Designing a minibinder against Methylococcus prophage protein P5

How can a small helical protein grip a surface that mixes charged side chains, exposed loop backbone and scattered nonpolar patches? Polar groups need partners to replace the water they lose, while nonpolar groups need a close fit. That is the problem at this site on structural protein P5 of the Methylococcus prophage MuMc02.

Target sequence: MSFQKPRGLRNNNPGNLVYSPRNAWEGQVGHDGRFARFEQMEDGVRALGVTLLNYQRKRQLHTVRQIITRWAPPNENDTATYIRRVAAALDVGADDRIILSDRKTLTLLVWAISTHENGAMACERWLKHEDVEAGVDRALR

Starting binder, 76 residues: MSEFEEFYRFFMDFLRNSQSLTAAELARDVLQLLDDSKVPDDADEFLARIDGKTADEIRAIARAIMERARARERAQ

Computed backbone of the complex, before any changes:
Amino acid sequence: MSFQKPRGLRNNNPGNLVYSPRNAWEGQVGHDGRFARFEQMEDGVRALGVTLLNYQRKRQLHTVRQIITRWAPPNENDTATYIRRVAAALDVGADDRIILSDRKTLTLLVWAISTHENGAMACERWLKHEDVEAGVDRALR
Amino acid sequence: MSEFEEFYRFFMDFLRNSQSLTAAELARDVLQLLDDSKVPDDADEFLARIDGKTADEIRAIARAIMERARARERAQ
């Protein structure tokens, strides 16, 4: 099939974070007209991790359902499927409270979102475990 | 030169140039931009209003929210 690297992975932005002039993320080098672009994959992972942590810290979103509904709001989206996949990846119920400052939990969430955004095969090929771990560790500092 | 006026111009320009986005893509992008705002209630309002809306309706809701944000900034 097509081996074209997905947009998010070409941008080193596995979450497909939208570019905003209000965000000057560490390692951000530009955008592709819609999504932010990062110099290294771990920079984009860090930015995704911080975004997710802020959902919990600043918006008091505590469950997979709440977090994914904010991340991929329902409006002709298959948000229900997204929620189910992420909950399964974390081995929790969609309405179970999760703690994103827990390294394992944040790492699993980053992988689950990246997989949904870019496809499992593409992440297996181009999203390195060491980059995810480094980005998550930086986000947690 | 205010940071808010720069963001306002970017946001309105984004909406004007968003015709190629589906309703779902538009909703996600707008919500992320509003989550970066200093007034988290704007993002909450947007999320509460967009279910079942067309892309044109979503743009109208987003525009109205941003115009109110601009009015708040000018009143300060």
């Amino acid at each position: 099939m097509s081996f074209q690297k997905p947009r998010g992975l070409r941008n080193n932005n596995p979450g497909n974070l939208v570019y905003s002039p209000r965000n000057a993320w560490e390692g951000q080098v530009g955008h592709d007209g819609r999504f932010a672009r990062f110099e290294q994959m771990e920079d984009g992972v860090r930015a995704l991790g911080v975004t997710l942590l802020n959902y919990q810290r600043k918006r008091q979103l505590h469950t997979v359902r709440q977090i994914i509904t904010r991340w991929a709001p329902p409006n002709e989206n298959d948000t229900a499927t997204y929620i189910r996949r992420v909950a399964a990846a974390l081995d929790v119920g969609a309405d179970d409270r999760i703690i994103l400052s827990d390294r394992k939990t944040l790492t699993l969430l980053v992988w689950a979102i990246s997989t949904h955004e870019n496809g499992a095969m593409a992440c297996e090929r181009w999203l390195k475990h060491e980059d995810v771990e480094a980005g998550v560790d930086r986000a947690l500092r | 030169m205010s940071e808010f006026e720069e963001f306002y111009r970017f946001f309105m320009d984004f909406l004007r140039n968003s015709q190629s986005l589906t309703a779902a893509e538009l909703a996600r992008d707008v919500l992320q931009l509003l989550d970066d705002s200093k007034v988290p209630d704007d993002a909450d309002e947007f999320l509460a209003r967009i279910d079942g809306k067309t892309a044109d309706e979503i743009r109208a809701i987003a525009r109205a929210i941003m115009e109110r944000a601009r009015a708040r900034e000018r009143a300060q």

All structures and outcomes here are computed predictions, not measurements. Each round mutates the running best, which is the starting design until a variant replaces it. Residues belong to the binder unless marked as the target's.

1. Are R to W at position 28 and A to I at position 43 a good or bad idea? R28, in helix 2, hydrogen-bonds to the backbone of target G15 and N16, lies against target W71 and pairs with target E117; A43 grazes target R70. Bad: predicted binding drops sharply. No reliable bound structure emerges, plausibly because tryptophan cannot reproduce arginine's polar network, though neither mutation is tested alone.

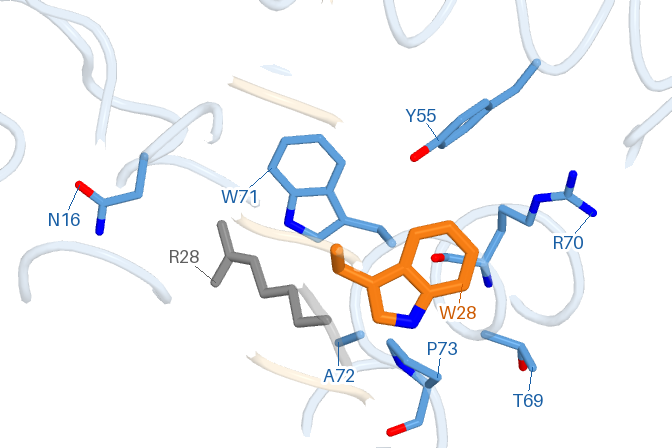
R to W at position 28, overlaid on the earlier pose near target N16, W71 and P73, with the old side chain gray, the new one orange and target residues blue. Dashes in these pictures mark polar contacts in a single prediction; the text follows the consensus of the predictions, so the two can differ.

2. Would K to E at position 38 and K to L at position 53 be worth keeping? Both sit in loops, K38 brushing target R22 and K53 hydrogen-bonding through its backbone to target N75. Not especially; predicted binding barely changes, and neither is kept. E38 has no lasting contact, while L53 retains the bond, presumably because a backbone interaction does not require lysine.

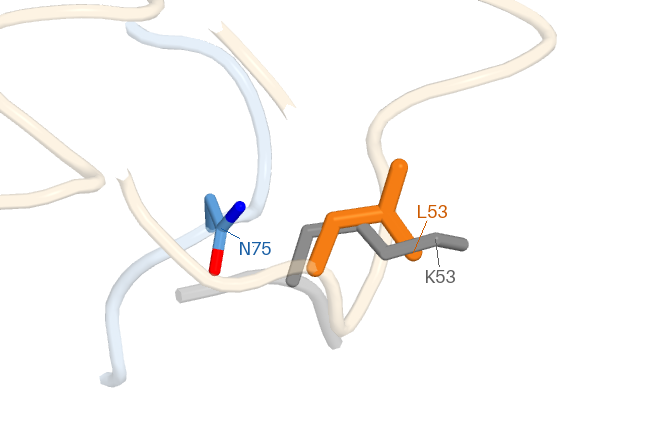
K to L at position 53, beside target N75.

3. What is the impact of D to Q at position 29, Q to V at 32, S to W at 37 and I to Q at 58? D29 pairs with target R34, Q32 hydrogen-bonds to target V18's backbone, and S37 and I58 are peripheral. Strongly negative, the model predicts. The binder finds no dependable placement, perhaps because Q29 lacks the charge and V32 the hydrogen-bonding side chain.

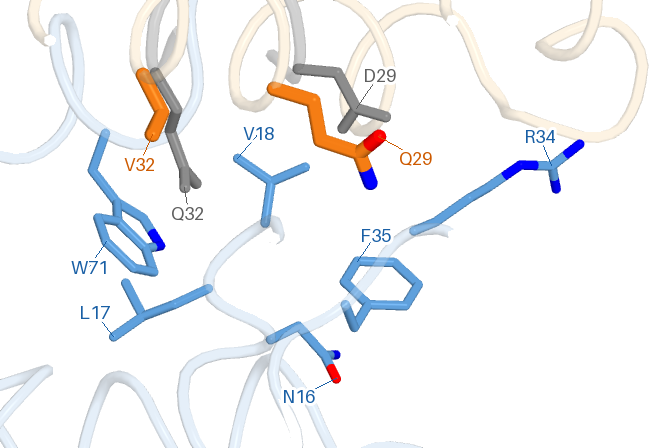
D to Q at position 29 and Q to V at 32, near target V18, R34 and F35.

4. Good idea or bad: D to K at position 29, L to W at 33, P to D at 40 and G to L at 52? D29 meets target V18 and R34, L33 covers target V18 and S20, and the others hardly reach the target. Bad; modelled binding falls steeply. The docking is uncertain, but repulsion between K29 and target R34 could contribute, as could tryptophan's bulk.

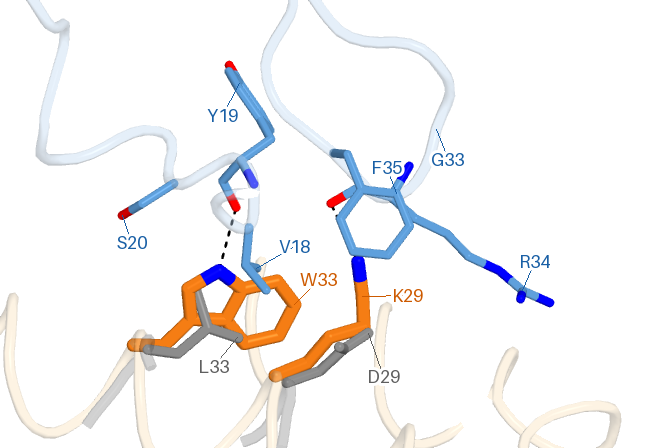
D to K at position 29 and L to W at 33, near target V18, S20 and R34.

5. Are E to Q at position 25, R to L at 28, D to Q at 35 and G to T at 52 worth adopting? E25 pairs with target R34, R28 with target E117, and D35 with target R59 and R70; G52 skims target N75. No, predicted binding declines greatly. No convincing complex forms, possibly because several salt-bridging charges vanish together.

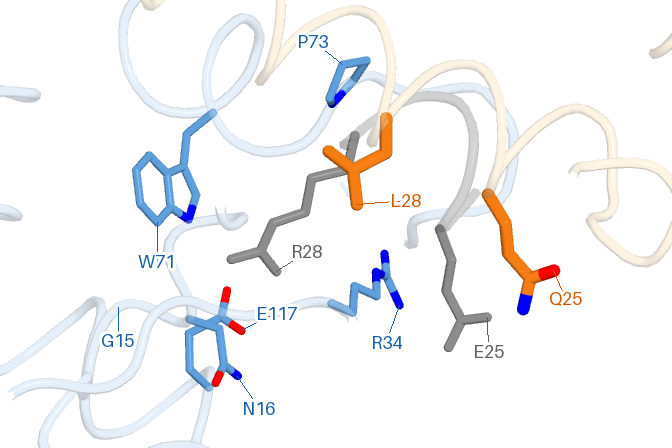
R to L at position 28 and E to Q at 25, near target R34, W71 and E117.

6. How would you rate A to L at position 23, L to F at 31, L to K at 33 and I to L at 50? A23 grazes target N75, L31 and I50 rest on target P73, and L33 covers target V18. Very negative, by prediction. With no trustworthy structure the cause is unclear, although lysine seems a poor partner for a nonpolar valine.

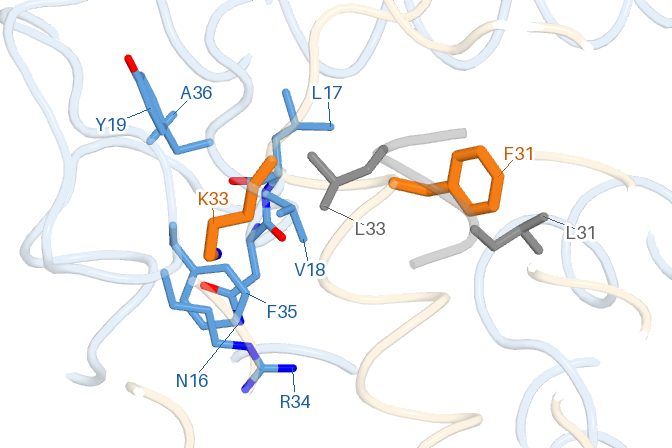
L to K at position 33 and L to F at 31, overlaid on the earlier pose with target V18, Y19 and F35.

7. Is it wise to combine D to N at position 36, A to E at 43, L to K at 47 and I to A at 58? D36 hydrogen-bonds to target N23, L47 in helix 3 covers target P73, and A43 and I58 are marginal. No; expected binding drops heavily. N36 keeps its bond and E43 pairs with target R59 and R70, but K47 leaves the proline and L31 leaves target R70. Lost packing may outweigh the added salt bridges.

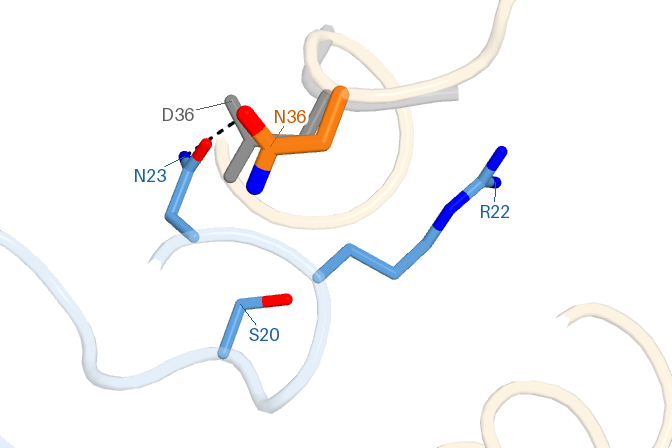
D to N at position 36, near target S20, R22 and N23.

8. Would you keep E to Q at position 25 and L to F at position 47? E25 forms a salt bridge with target R34, and L47 sits against target P73. No, computed binding is far weaker. Both new residues only skim those partners, and I50 and K53 lose their backbone bonds to target N75. This wider loosening may be responsible, but it cannot be assigned to either mutation.

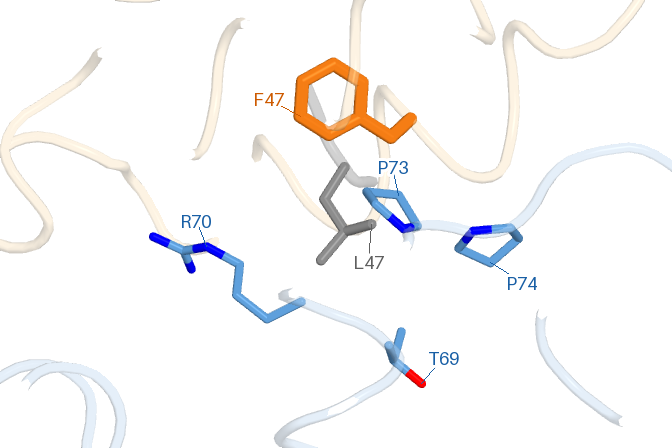
L to F at position 47, near target T69, R70 and P73.

9. What effect do I to H at position 50 and K to D at position 53 have? Both backbones bond to target N75, and I50 also contacts target P73. A large negative one is predicted. The binder cannot be placed reliably; polar histidine may suit the proline ring less well, though the charge reversal could matter too.

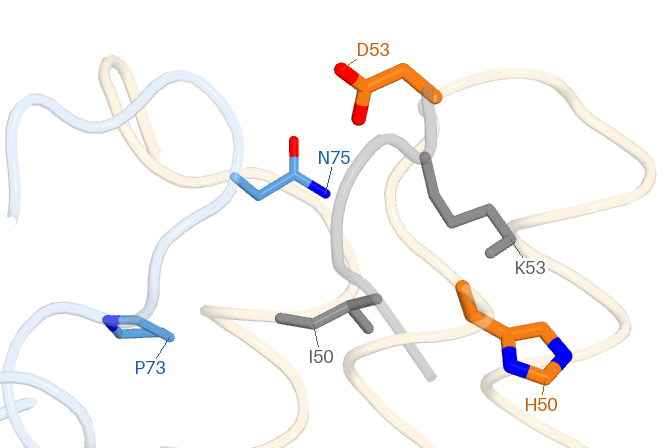
K to D at position 53 and I to H at 50, overlaid on the earlier pose near target P73 and N75.

10. Good move or bad: D to Y at position 35, S to T at 37, A to Y at 43 and I to L at 50? D35 bridges target R59 and R70, I50 meets target P73 and N75, and the others make glancing contact. Bad; predicted affinity plunges. Both tyrosines lean on target R59, but position 35's salt bridges and the backbone bonds to target N75 disappear. The new packing apparently fails to compensate.

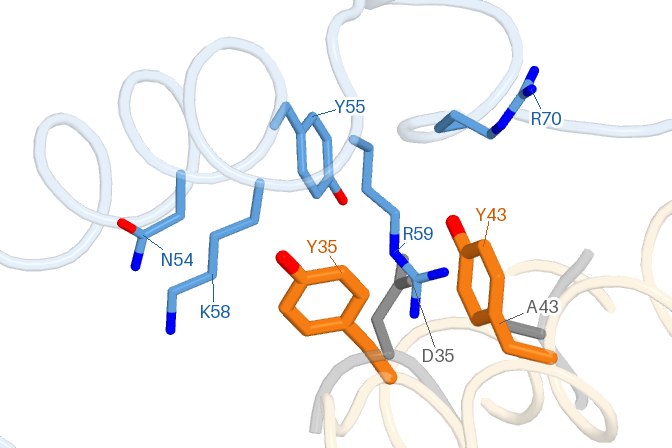
D to Y at position 35 and A to Y at 43, near target Y55, R59 and R70.

11. Do F to M at position 10 and D to T at position 51 deserve a place? F10, in helix 1, rests on target Y19 and P21, while D51 brushes target P74 and N75. No, modelled binding declines severely. No credible arrangement emerges. A flat ring may fit that patch better than flexible methionine, although T51 could share the blame.

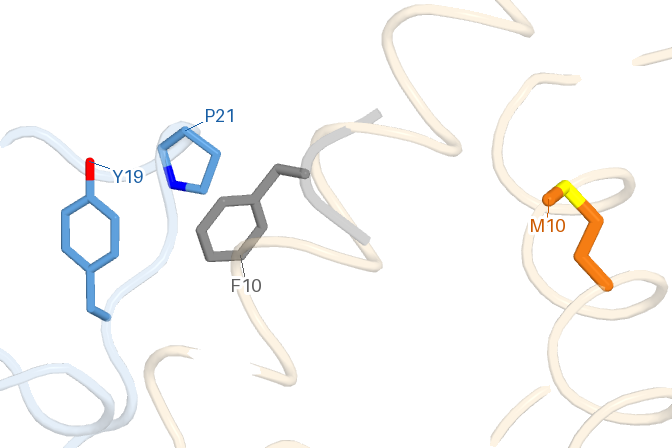
F to M at position 10, overlaid on the earlier pose beside target Y19 and P21.

12. How would you describe the impact of E to N at position 25, L to F at 33, P to Q at 40 and I to Q at 58? E25 pairs with target R34, L33 covers target V18 and S20, and P40 and I58 lie at the fringe. Strongly negative, as computed. N25 and Q40 gain backbone bonds and F33 keeps leucine's partners, while position 25's salt bridge and I50's bond to target N75 go. These mixed changes do not clearly explain so large a fall.

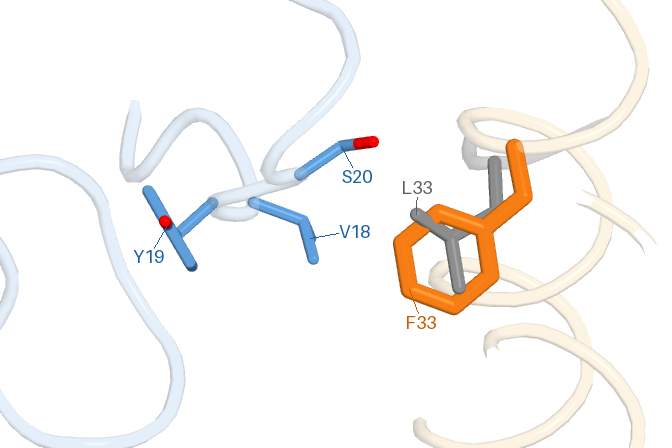
L to F at position 33, near target V18, Y19 and S20.

13. Are A to L at position 24 and I to E at position 50 a good idea? A24 sits against target E76, and I50 engages target P73 and N75. No; predicted binding drops sharply. The complex is left unresolved. Leucine may crowd the target loop, and glutamate may be costly to bury against proline.

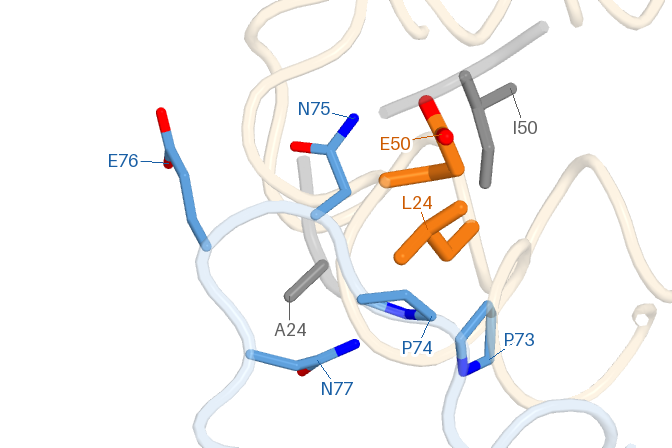
A to L at position 24 and I to E at 50, overlaid on the earlier pose along target P73 to N77.

14. Should R to L at position 28 and P to D at position 40 be retained? R28 reaches target G15, N16, W71 and E117, while P40 skims target R59 and R70. No, expected binding is much poorer. L28 contacts only target P73, and D40 pairs with target R59. That new salt bridge seemingly cannot replace the arginine's network.

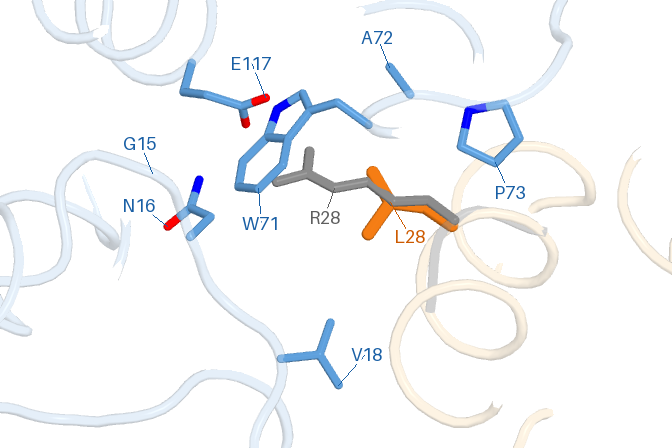
R to L at position 28, near target G15, N16, W71, P73 and E117.

15. What is the impact of D to F at position 36 and S to G at position 37? At the end of helix 2, D36 hydrogen-bonds to target N23, and the adjoining S37 grazes target R22. Positive, the model predicts, and this becomes the running best. F36 nestles against target N23, W25 and T51, G37's backbone bonds to target R22, and target R59 switches from D35 to D44. The ring probably buries nonpolar surface while glycine eases the turn, but their contributions are not separated.

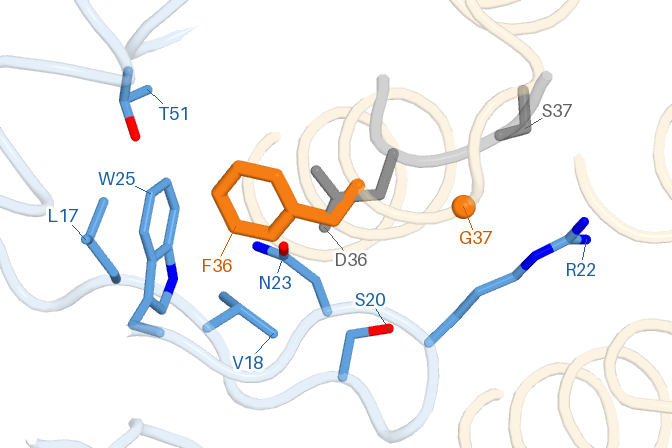
D to F at position 36 and S to G at 37, near target R22, N23, W25 and T51.

16. Good idea or bad: E to D at position 3 and F to H at position 10? E3 has no stable contact, and F10 lies on target Y19 and P21. Neither, really; predicted binding holds steady, and the running best stands. D3 brushes target R22, and E25 loses target R34. H10 preserves the packing and bonds to target Y19's backbone, suggesting that another flat ring can serve here.

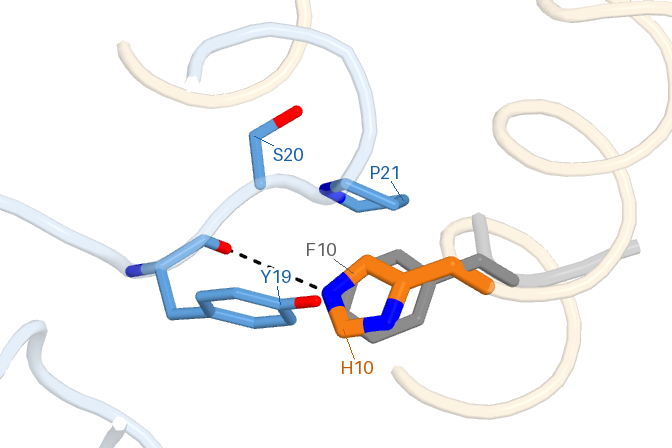
F to H at position 10, near target Y19, S20 and P21.

17. Would F to Y at position 7, A to G at 24, D to E at 29 and L to F at 47 be worth keeping? F7 contacts target R22, A24 now grazes target N75, D29 pairs with target R34, and L47 covers target P73. Yes, modelled binding improves, and all four enter the running best. Y7 adds target P21, E29 keeps its salt bridge and reaches target F35, and F47 settles on target T69 and R70. The backbones of A23 and G24 bond along target N75 to N77, perhaps because glycine allows a closer approach. No mutation earns sole credit, and round 8 suggests that F47's value may depend on context.

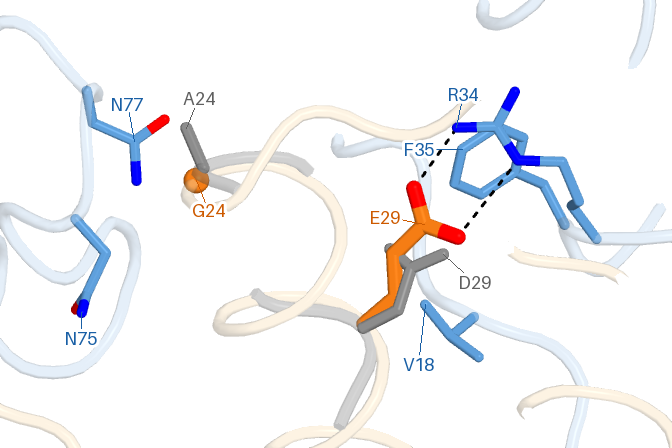
D to E at position 29 and A to G at 24, near target R34, F35, N75 and N77.

18. How do E to P at position 25 and L to W at position 33 affect binding? E25 now only skims target R34 and N77, while L33 covers target V18 and S20. Very negatively, by prediction. W33 adds target P21 and P25 grazes target N75, but A23 loses its hold on target N75 and E76. Proline may distort the start of helix 2, or tryptophan may displace that helix.

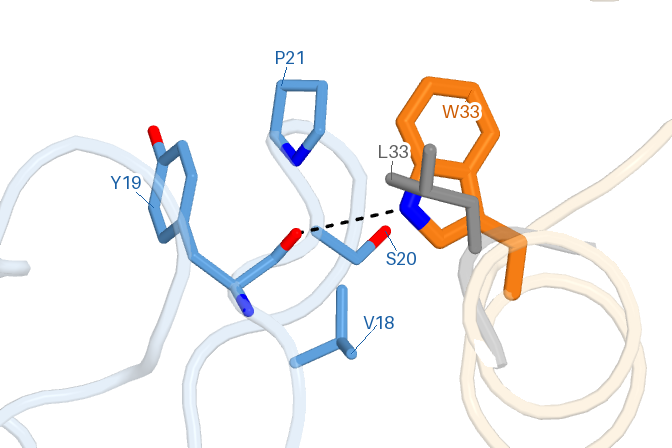
L to W at position 33, near target V18, S20 and P21.

19. Are L to M at position 21 and F to I at position 36 a good or bad idea? Loop residue L21 brushes target R34, and F36 now lies against target L17, N23, W25 and T51. Bad; predicted binding drops. M21 stays peripheral, while I36 meets only target S20 and N23, probably because it lacks the ring's reach.

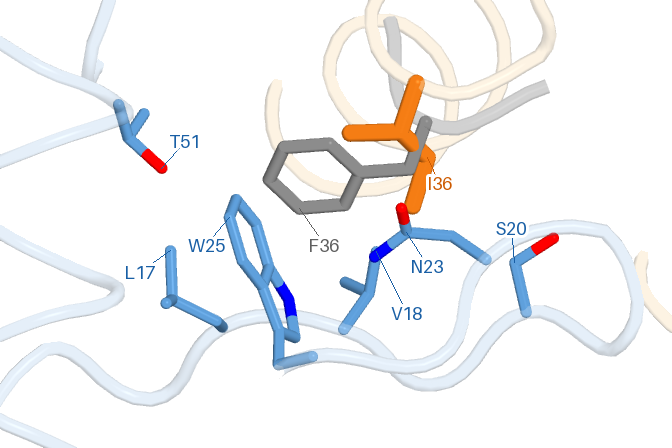
F to I at position 36, near target L17, N23, W25 and T51.

The overall best is the round 17 design, which carries Y7, G24, E29, F36, G37 and F47. Its interface is confidently modelled, and it is predicted to bind far better than the start.

Final sequence: MSEFEEYYRFFMDFLRNSQSLTAGELAREVLQLLDFGKVPDDADEFFARIDGKTADEIRAIARAIMERARARERAQ

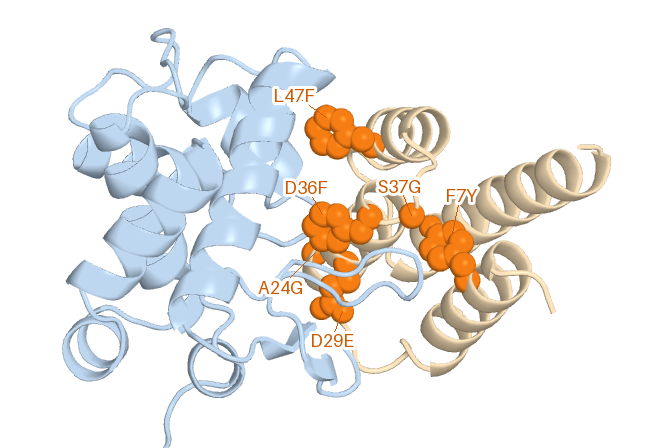
The whole final complex, with the target pale blue, the binder pale orange and side chains that differ from the start as orange spheres.

What does this target want from a binder? The predictions favor an interface carried by helix 2: arginine at 28 for target G15, W71 and E117, glutamine at 32 for target V18's backbone, and an acid at 29 for target R34. Acids at 35 and, in helix 3, at 44 meet target R59 and R70.

Around these, they favor an aromatic ring at 36 reaching target W25, rings at 7 and 10, leucines at 31 and 33, a nonpolar residue at 47 and isoleucine at 50. Glycines at 24 and 37 accompany backbone bonds to the target's loops. Because mutations come in groups, each preference is an inference.

The predictions argue against replacing R28, removing the negative charge at 29 or 35, adding bulk at 24 or 33, and putting charge at 33, 47 or 50. Extra salt bridges at the rim do not rescue variants that give up central contacts.